Q: The target is a DUF3168 domain-containing protein from unclassified Methylopila: MSAELALQRHVVAALRSAPGVTSLVPATNIADEHGRPERFPAIRLGESASFPADLDESFHDLVSFDVVVWSASAGTGEAKTIAAAIRAALPVGIWRVPGLRHCRAKIAGQHVTRDAAKDTVRAVVAFDVVAQS

The starting nanobody, numbered sequentially like the target: EVQLAESGGGLVEPGGSLRLSCAASGRTSGIQRIGWGRQAPGKQRELVATINSKGTIKYVDSVKGRFTISRDNAKNTVYLQMNSLKPEDTAVYYCNALFRTRGHRLAQSWGQGTQVTVSS

Computed backbone of the complex, before any changes:
């Protein structure tokens, strides 16, 4: 199983089991699904990519992926609050991911966009993870 | 996006030397790691030398002591000095860059490649 898939499964499971997240977004609305959600607020996995992390000992992958908050609130406050809960549930440092020997995660950045035509807000939390299989 | 252009390949006898150049253009400020890979006939492409944004240099064991990677940040150019070349170094050599997009996600680029042939 690829590091990318193992991390995707871990992230969804961790968010669904974190009370700080599920008090804001129902666990059933946290998923790896493309496109706009039918119900708000929602958490979705965004785009991802995987690269060799290092030349020596070549068992390491660098996985770059997004976690996307969708909000239908008038302002950005709900999306930002949910993003903070995501960061608390997926902290920087060592992650214990089934199927991987070692994972070290960092937050690469966060940004918020508004879609005025659809009256929605997205907050994107970007992660980098070095994963040893 | 980052565009990469390689030059400097050619035919050389065993024990000889070549110097490859890679010019980077586009959004080069986002480059996190740059280096060289190679693809020998019938083999998968492998990275052989890299420099990251902190200046850390790494090589695969098969080229350590023979290849030297360097960069000129002012020219956005990376070099691979290849000494003591062996027939098993015969490959197409590609420049590779790992860079950060505007959305913070990582992406990579490969150049078009330059042929290195080590033959009697």
């Amino acid at each position: 199983m690829s590091a990318e898939l193992a991390l995707q499964r871990h992230v969804v499971a961790a968010l669904r089991s974190a009370p700080g997240v599920t008090s804001l977004v129902p666990a059933t609305n946290i998923a790896d699904e493309h496109g706009r959600p039918e119900r708000f607020p929602a958490i979705r996995l965004g785009e991802s990519a995987s690269f060799p992390a290092d030349l020596d000992e070549s068992f390491h992958d660098l996985v770059s992926f997004d976690v996307v908050v969708w909000s239908a609130s008038a302002g950005t406050g709900e999306a930002k609050t949910i993003a903070a809960a995501i960061r608390a549930a997926l902290p920087v440092g060592i992650w214990r991911v089934p199927g991987l020997r070692h994972c070290r995660a960092k937050i690469a950045g966060q940004h918020v966009t508004r879609d005025a035509a659809k009256d929605t807000v997205r907050a994107v939390v970007a992660f980098d993870v070095v994963a040893q299989s | 996006e980052v565009q990469l252009a390689e030059s400097g390949g050619g035919l050389v006898e065993p024990g000889g030397s070549l110097r490859l150049s890679c010019a980077a253009s586009g959004r080069t400020s986002g480059i996190q790691r740059i280096g060289w890979g190679r693809q020998a006939p019938g083999k998968q492409r492998e990275l052989v030398a890299t420099i990251n944004s902190k200046g850390t240099i790494k090589y695969v064991d098969s080229v350590k002591g023979r290849f030297t990677i360097s960069r000129d940040n002012a020219k956005n150019t990376v070099y691979l000095q290849m000494n003591s070349l062996k027939p098993e170094d015969t490959a197409v050599y590609y420049c590779n860059a790992l860079f950060r997009t505007r959305g913070h996600r990582l992406a990579q680029s490969w150049g078009q490649g330059t042929q290195v042939t080590v033959s009697s």

A: Every structure and binding effect here is computed rather than measured.

Q: Binder Thr50, in CDR2, rests on target Leu55, while Ala107, in CDR3, grazes target Phe51. What do T50I and A107E do to the strength of the complex?

A: They are predicted to strengthen it, and this variant becomes the parent sequence. Both positions keep their partners, and binder Val60 joins in against Leu55, though small contacts with target Ala53 and Asp54 go. Isoleucine plausibly suits a leucine neighbor better than polar threonine does, but neither substitution is tested alone.

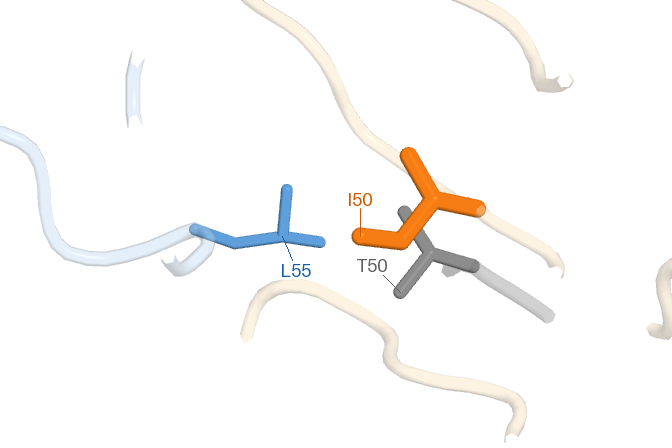
T50I beside Leu55, with the old side chain gray, the new one orange and target residues blue. Here and below, any dashes link polar atoms that lie close in one sampled model; the text follows the consensus of the predictions, so the two can differ.

Q: In CDR3, Arg100 forms a salt bridge with target Asp128, and Gly103 brushes target Asp66, His111 and Ala126. How would a binder carrying R100L and G103R fare?

A: Likely far worse than the parent sequence, with no reliable complex predicted. Leucine cannot pair with aspartate, and arginine may crowd the space glycine leaves.

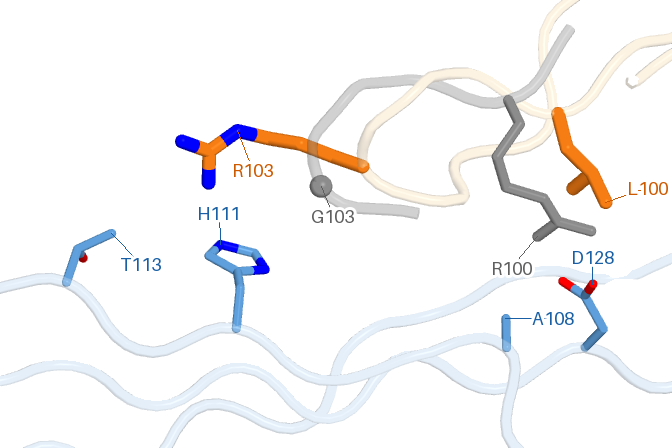
R100L and G103R near target His111 and Asp128.

Q: CDR3's His104 lies against target Ala108, Gly109 and Gln110. Claim: combining H104N with R100L leaves binding about equal. True or false?

A: False; predicted binding is much worse, with no dependable pose. The recurrence of R100L points toward the lost salt bridge, though asparagine also offers less packing surface.

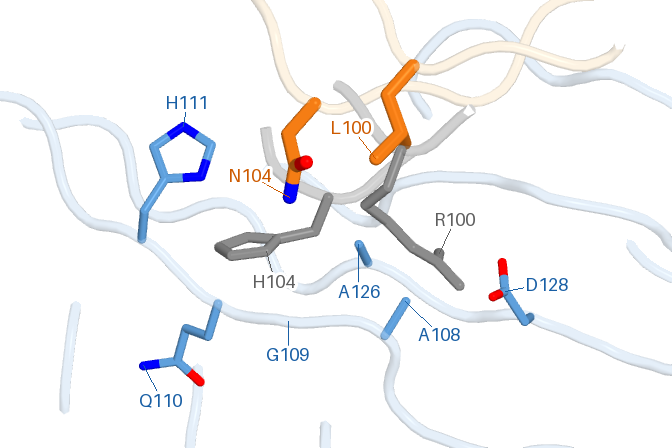
H104N and R100L with target Ala108, Gly109, Gln110 and Asp128.

Q: Further along CDR3, Arg105 touches target Glu47 and Ser64 and pairs with Asp66. Binder Leu106 contacts target Phe51, Leu62 and Ser64, hydrogen-bonding to the last through its backbone. Do R105S and L106R weaken or strengthen the grip?

A: They greatly weaken the predicted grip, leaving the binder's placement uncertain. Serine gives up a charge pair, while arginine probably fits poorly against the hydrophobic Phe51 and Leu62.

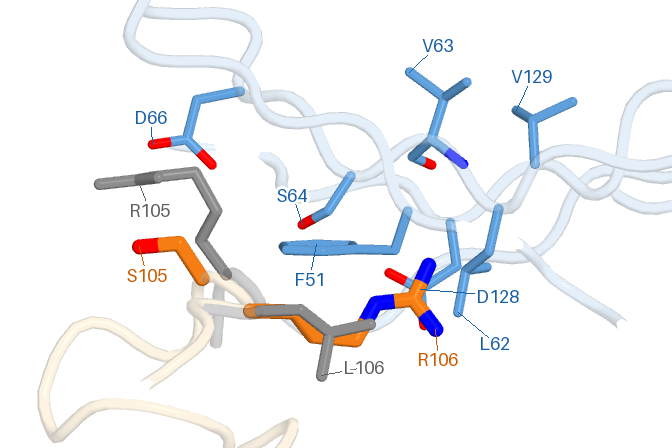
R105S and L106R, laid onto the parent sequence's pose, near target Phe51, Leu62 and Asp66.

Q: Binder Ile50 meets target Leu55, and Glu107 skims target Phe51. True or false: I50T with E107K would cost some binding.

A: True, predicted binding falls. Both contacts persist, and binder Lys58 again packs against target Asp54. The result fits a preference for isoleucine beside Leu55, but the charge reversal at 107 could equally matter.

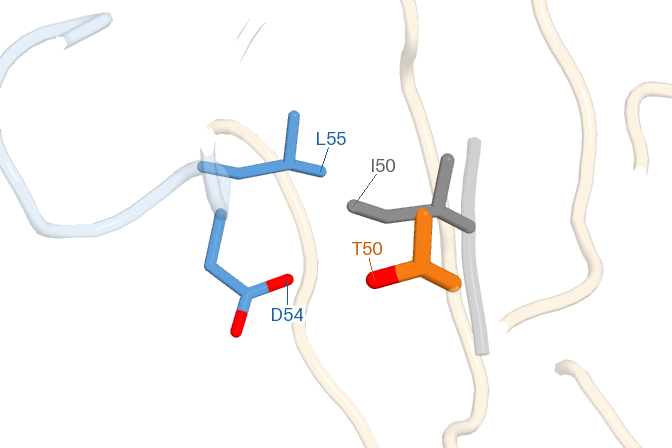
I50T beside target Asp54 and Leu55.

Q: CDR3's Leu98 sits on target Phe51, and Arg105 pairs with target Asp66. Is the L98I, R105V variant stronger or weaker than the parent sequence?

A: Weaker, by prediction. Ile98 retains Phe51 and Val105 touches the target at Glu47 to Ala49 and Ser64 to Asp66, but the salt bridge disappears, as does binder His104's packing. Broader contact at 105 apparently fails to compensate.

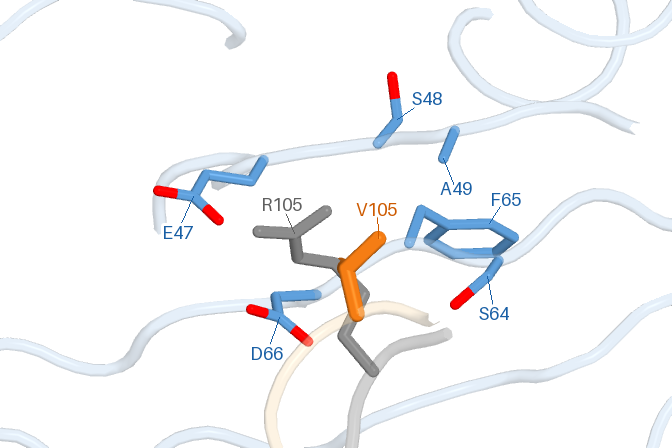
R105V among target Glu47, Ala49, Ser64 and Asp66.

Q: Ile57, in CDR2, has no lasting target contact, and Gln108, in CDR3, leans on target Phe51. What do I57T and Q108Y do to the complex?

A: They strengthen it in the prediction, and both enter the parent sequence. Thr57 makes no stable contact either, while Tyr108 packs against Phe51, making an aromatic pairing the likelier explanation. Binder Lys58 and Arg105 also add packing against target Asp54 and Asp66, respectively.

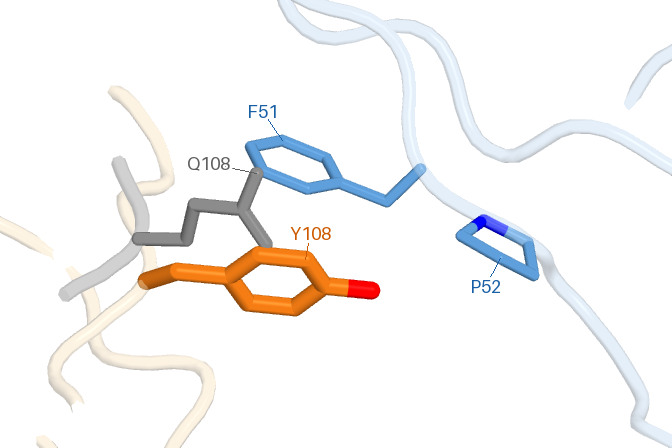
Q108Y beside target Phe51 and Pro52.

Q: CDR1's Arg33 hydrogen-bonds to the backbone of target Pro52, and Tyr108 lies on target Phe51. Were the binder to carry R33L and Y108F, how would it fare?

A: Likely far worse; no convincing complex emerges. Phenylalanine preserves the ring, whereas leucine's side chain cannot donate a hydrogen bond, so R33L seems more suspect, though tyrosine's hydroxyl may also count.

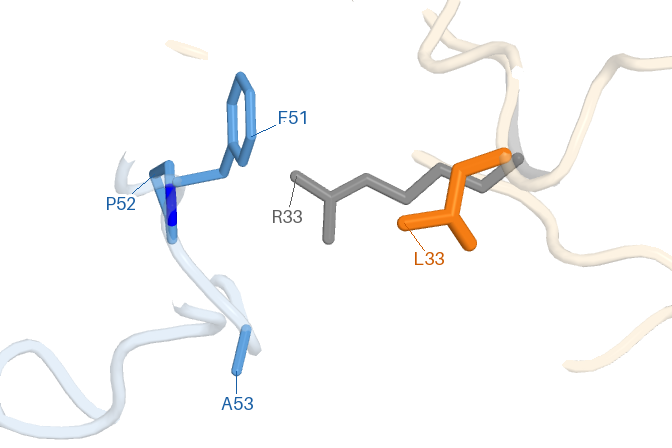
R33L, laid onto the parent sequence's pose, near target Pro52 and Ala53.

Q: Binder Gly103 grazes target His111 and Ala126, while His104 covers target Ala108 to Gln110. Claim: the G103T, H104L variant and the parent sequence bind about equally. True or false?

A: False; it is predicted to bind better and becomes the parent sequence. Thr103 only brushes His111, but Leu104 nestles against target Gly109, Gln110, His111 and Ala126, suggesting this patch suits a nonpolar side chain. Binder Arg100 also loses a potentially repulsive approach to target Lys106. The gain comes despite losing Arg105's packing on Asp66 and binder Leu106's backbone hydrogen bond.

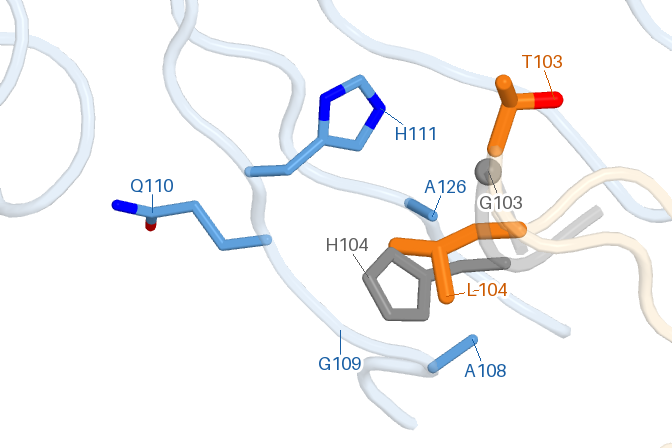
G103T and H104L with target Gly109, Gln110, His111 and Ala126.

Q: Binder Leu98 and Leu106 share target Phe51, with Leu106 also reaching Leu62 and Ser64. Do L98Q and L106I loosen or tighten the grip?

A: They are expected to loosen it sharply, and the pose becomes unreliable. A polar amide and a differently branched side chain may both disturb the hydrophobic fit.

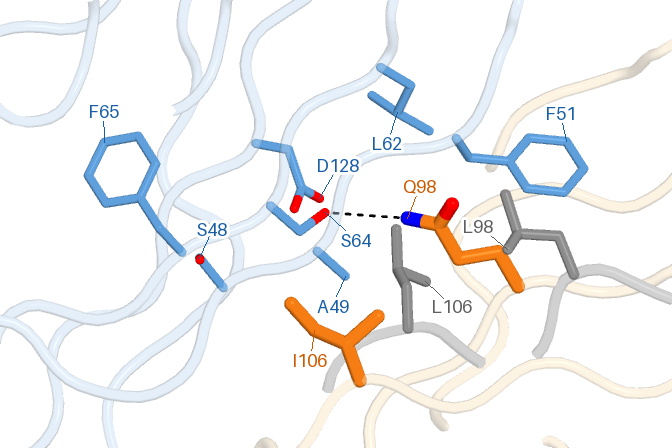
L98Q and L106I around target Phe51, Leu62 and Ser64.

Q: Leu98 contacts target Phe51, and binder Thr103 just reaches target His111. True or false: L98M with T103S would cost binding.

A: True, the predicted loss is large, with no trustworthy pose. Both substitutions are conservative, and the contacts don't explain so steep a drop.

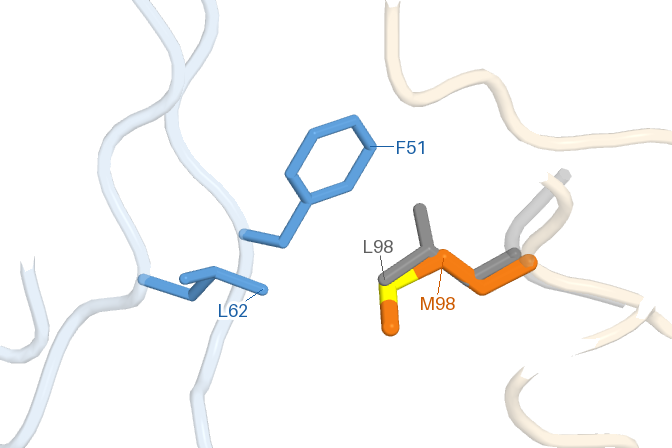
L98M near target Phe51 and Leu62.

Q: Binder Leu106 and Tyr108 both press on target Phe51. Is the L106F, Y108D variant stronger or weaker?

A: Much weaker, as modelled. Phe106 keeps Phe51, Leu62 and Ser64 and adds target Asp128, while Asp108 still touches Phe51. Binder Leu104 loses target His111. The bulkier ring may shift the loop, and aspartate is probably a poor partner for Phe51.

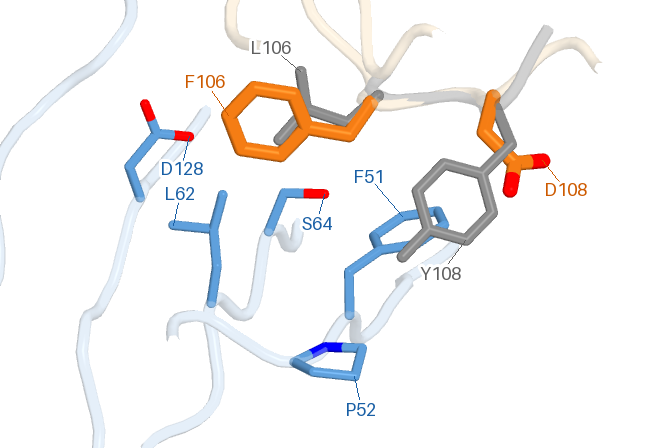
L106F and Y108D with target Phe51, Leu62, Ser64 and Asp128.

Q: CDR1's Gln32 makes no consistent target contact, while Tyr108 meets target Phe51. What do Q32I and Y108Q do to the strength of the complex?

A: They are predicted to weaken it greatly. Ile32 skims target Leu62, and Gln108 stays on Phe51. This agrees with the earlier gain accompanying tyrosine, though Q32I could share responsibility.

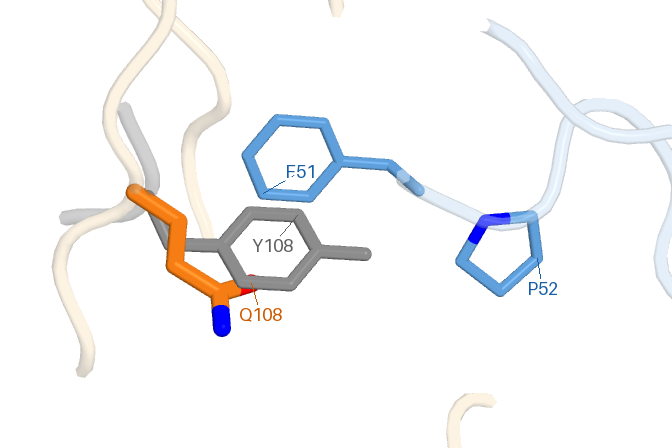
Y108Q beside target Phe51 and Pro52.

Q: Binder Ile50 rests on target Leu55, and Leu106 on target Phe51, Leu62 and Ser64. How would a binder with I50V and L106R fare?

A: Likely far worse, without a credible docked arrangement. Valine is a modest trim, so the charge at 106 is the likelier problem, as in the other variant carrying L106R.

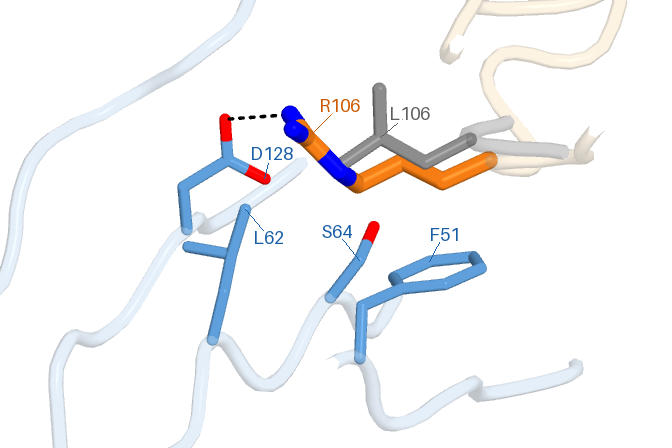
L106R among target Phe51, Leu62, Ser64 and Asp128.

Q: In CDR2, Ser53 has no regular target partner, and Lys58 packs and forms a salt bridge with target Asp54. Claim: S53E with K58N leaves binding about equal. True or false?

A: True, about equal in the prediction, and the parent sequence stays. Glu53 finds no steady partner. Asn58 still touches Asp54 and hydrogen-bonds to target Leu55's backbone, perhaps offsetting the lost charge pair.

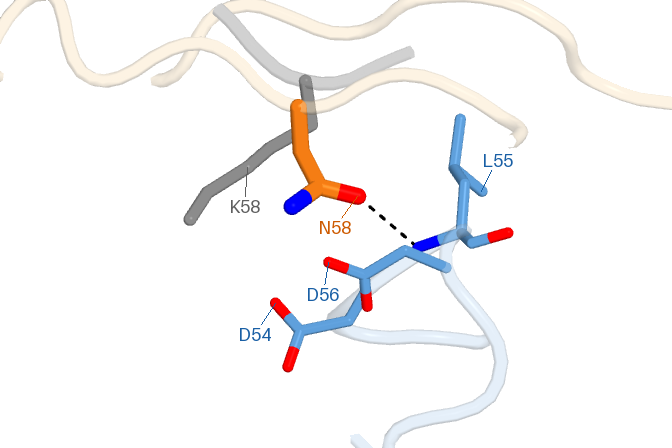
K58N beside target Asp54 and Leu55.

Q: Binder Leu98 and Tyr108 both lie against target Phe51. Do L98T and Y108V weaken or strengthen the grip?

A: The computed grip weakens severely, with no well-defined pose. These shorter side chains probably cover too little of the ring.

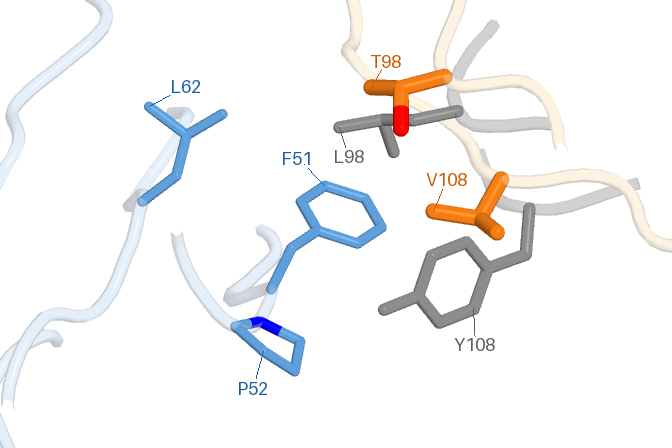
L98T and Y108V near target Phe51 and Leu62.

Q: Binder Arg33 bonds to target Pro52's backbone, and Leu98 touches target Phe51. True or false: R33E with L98Y would cost binding.

A: True, predicted binding drops steeply, and the placement is uncertain. Glutamate cannot replace arginine as a hydrogen-bond donor, and tyrosine may be too bulky at 98.

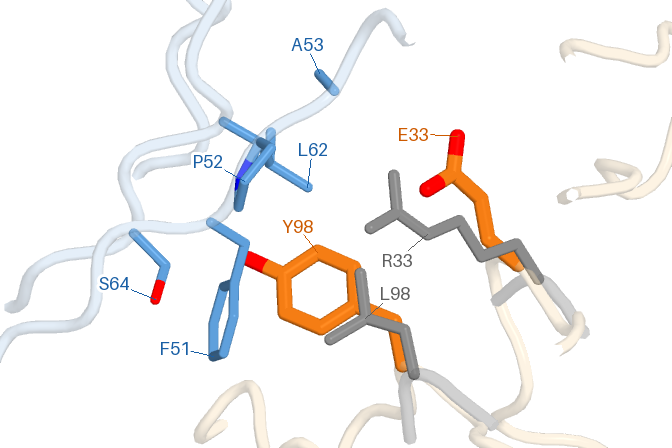
R33E and L98Y near target Phe51, Pro52 and Leu62.

Q: Which design comes out best?

A: The one carrying T50I, I57T, G103T, H104L, A107E and Q108Y. It has a confidently modelled interface and far better predicted binding than the start.

Its sequence: EVQLAESGGGLVEPGGSLRLSCAASGRTSGIQRIGWGRQAPGKQRELVAIINSKGTTKYVDSVKGRFTISRDNAKNTVYLQMNSLKPEDTAVYYCNALFRTRTLRLEYSWGQGTQVTVSS

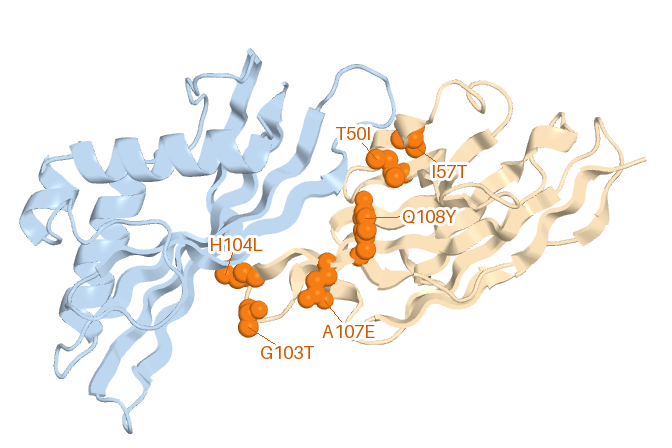
The final complex, with the target pale blue, the binder pale orange and side chains differing from the start as orange spheres.

Q: What does this target want from a binder?

A: The predictions favor hydrophobic cover for its strands: binder Leu98, Leu106 and aromatic Tyr108 around target Phe51, and Leu104 against target Gly109 to His111 and Ala126. Leu55, in a target loop, takes nonpolar packing from Ile50 and framework Leu47 and Val60.

They also favor binder arginines at 33 for target Pro52's backbone, at 100 for Asp128, and at 105 for acidic Glu47 or Asp66. Position 58 appears to accept lysine or asparagine.

They argue against removing those arginines, putting charge at 106, dropping the ring at 108, or replacing Leu98 or Leu106 even conservatively. Because substitutions come in pairs, each single-position preference remains an inference.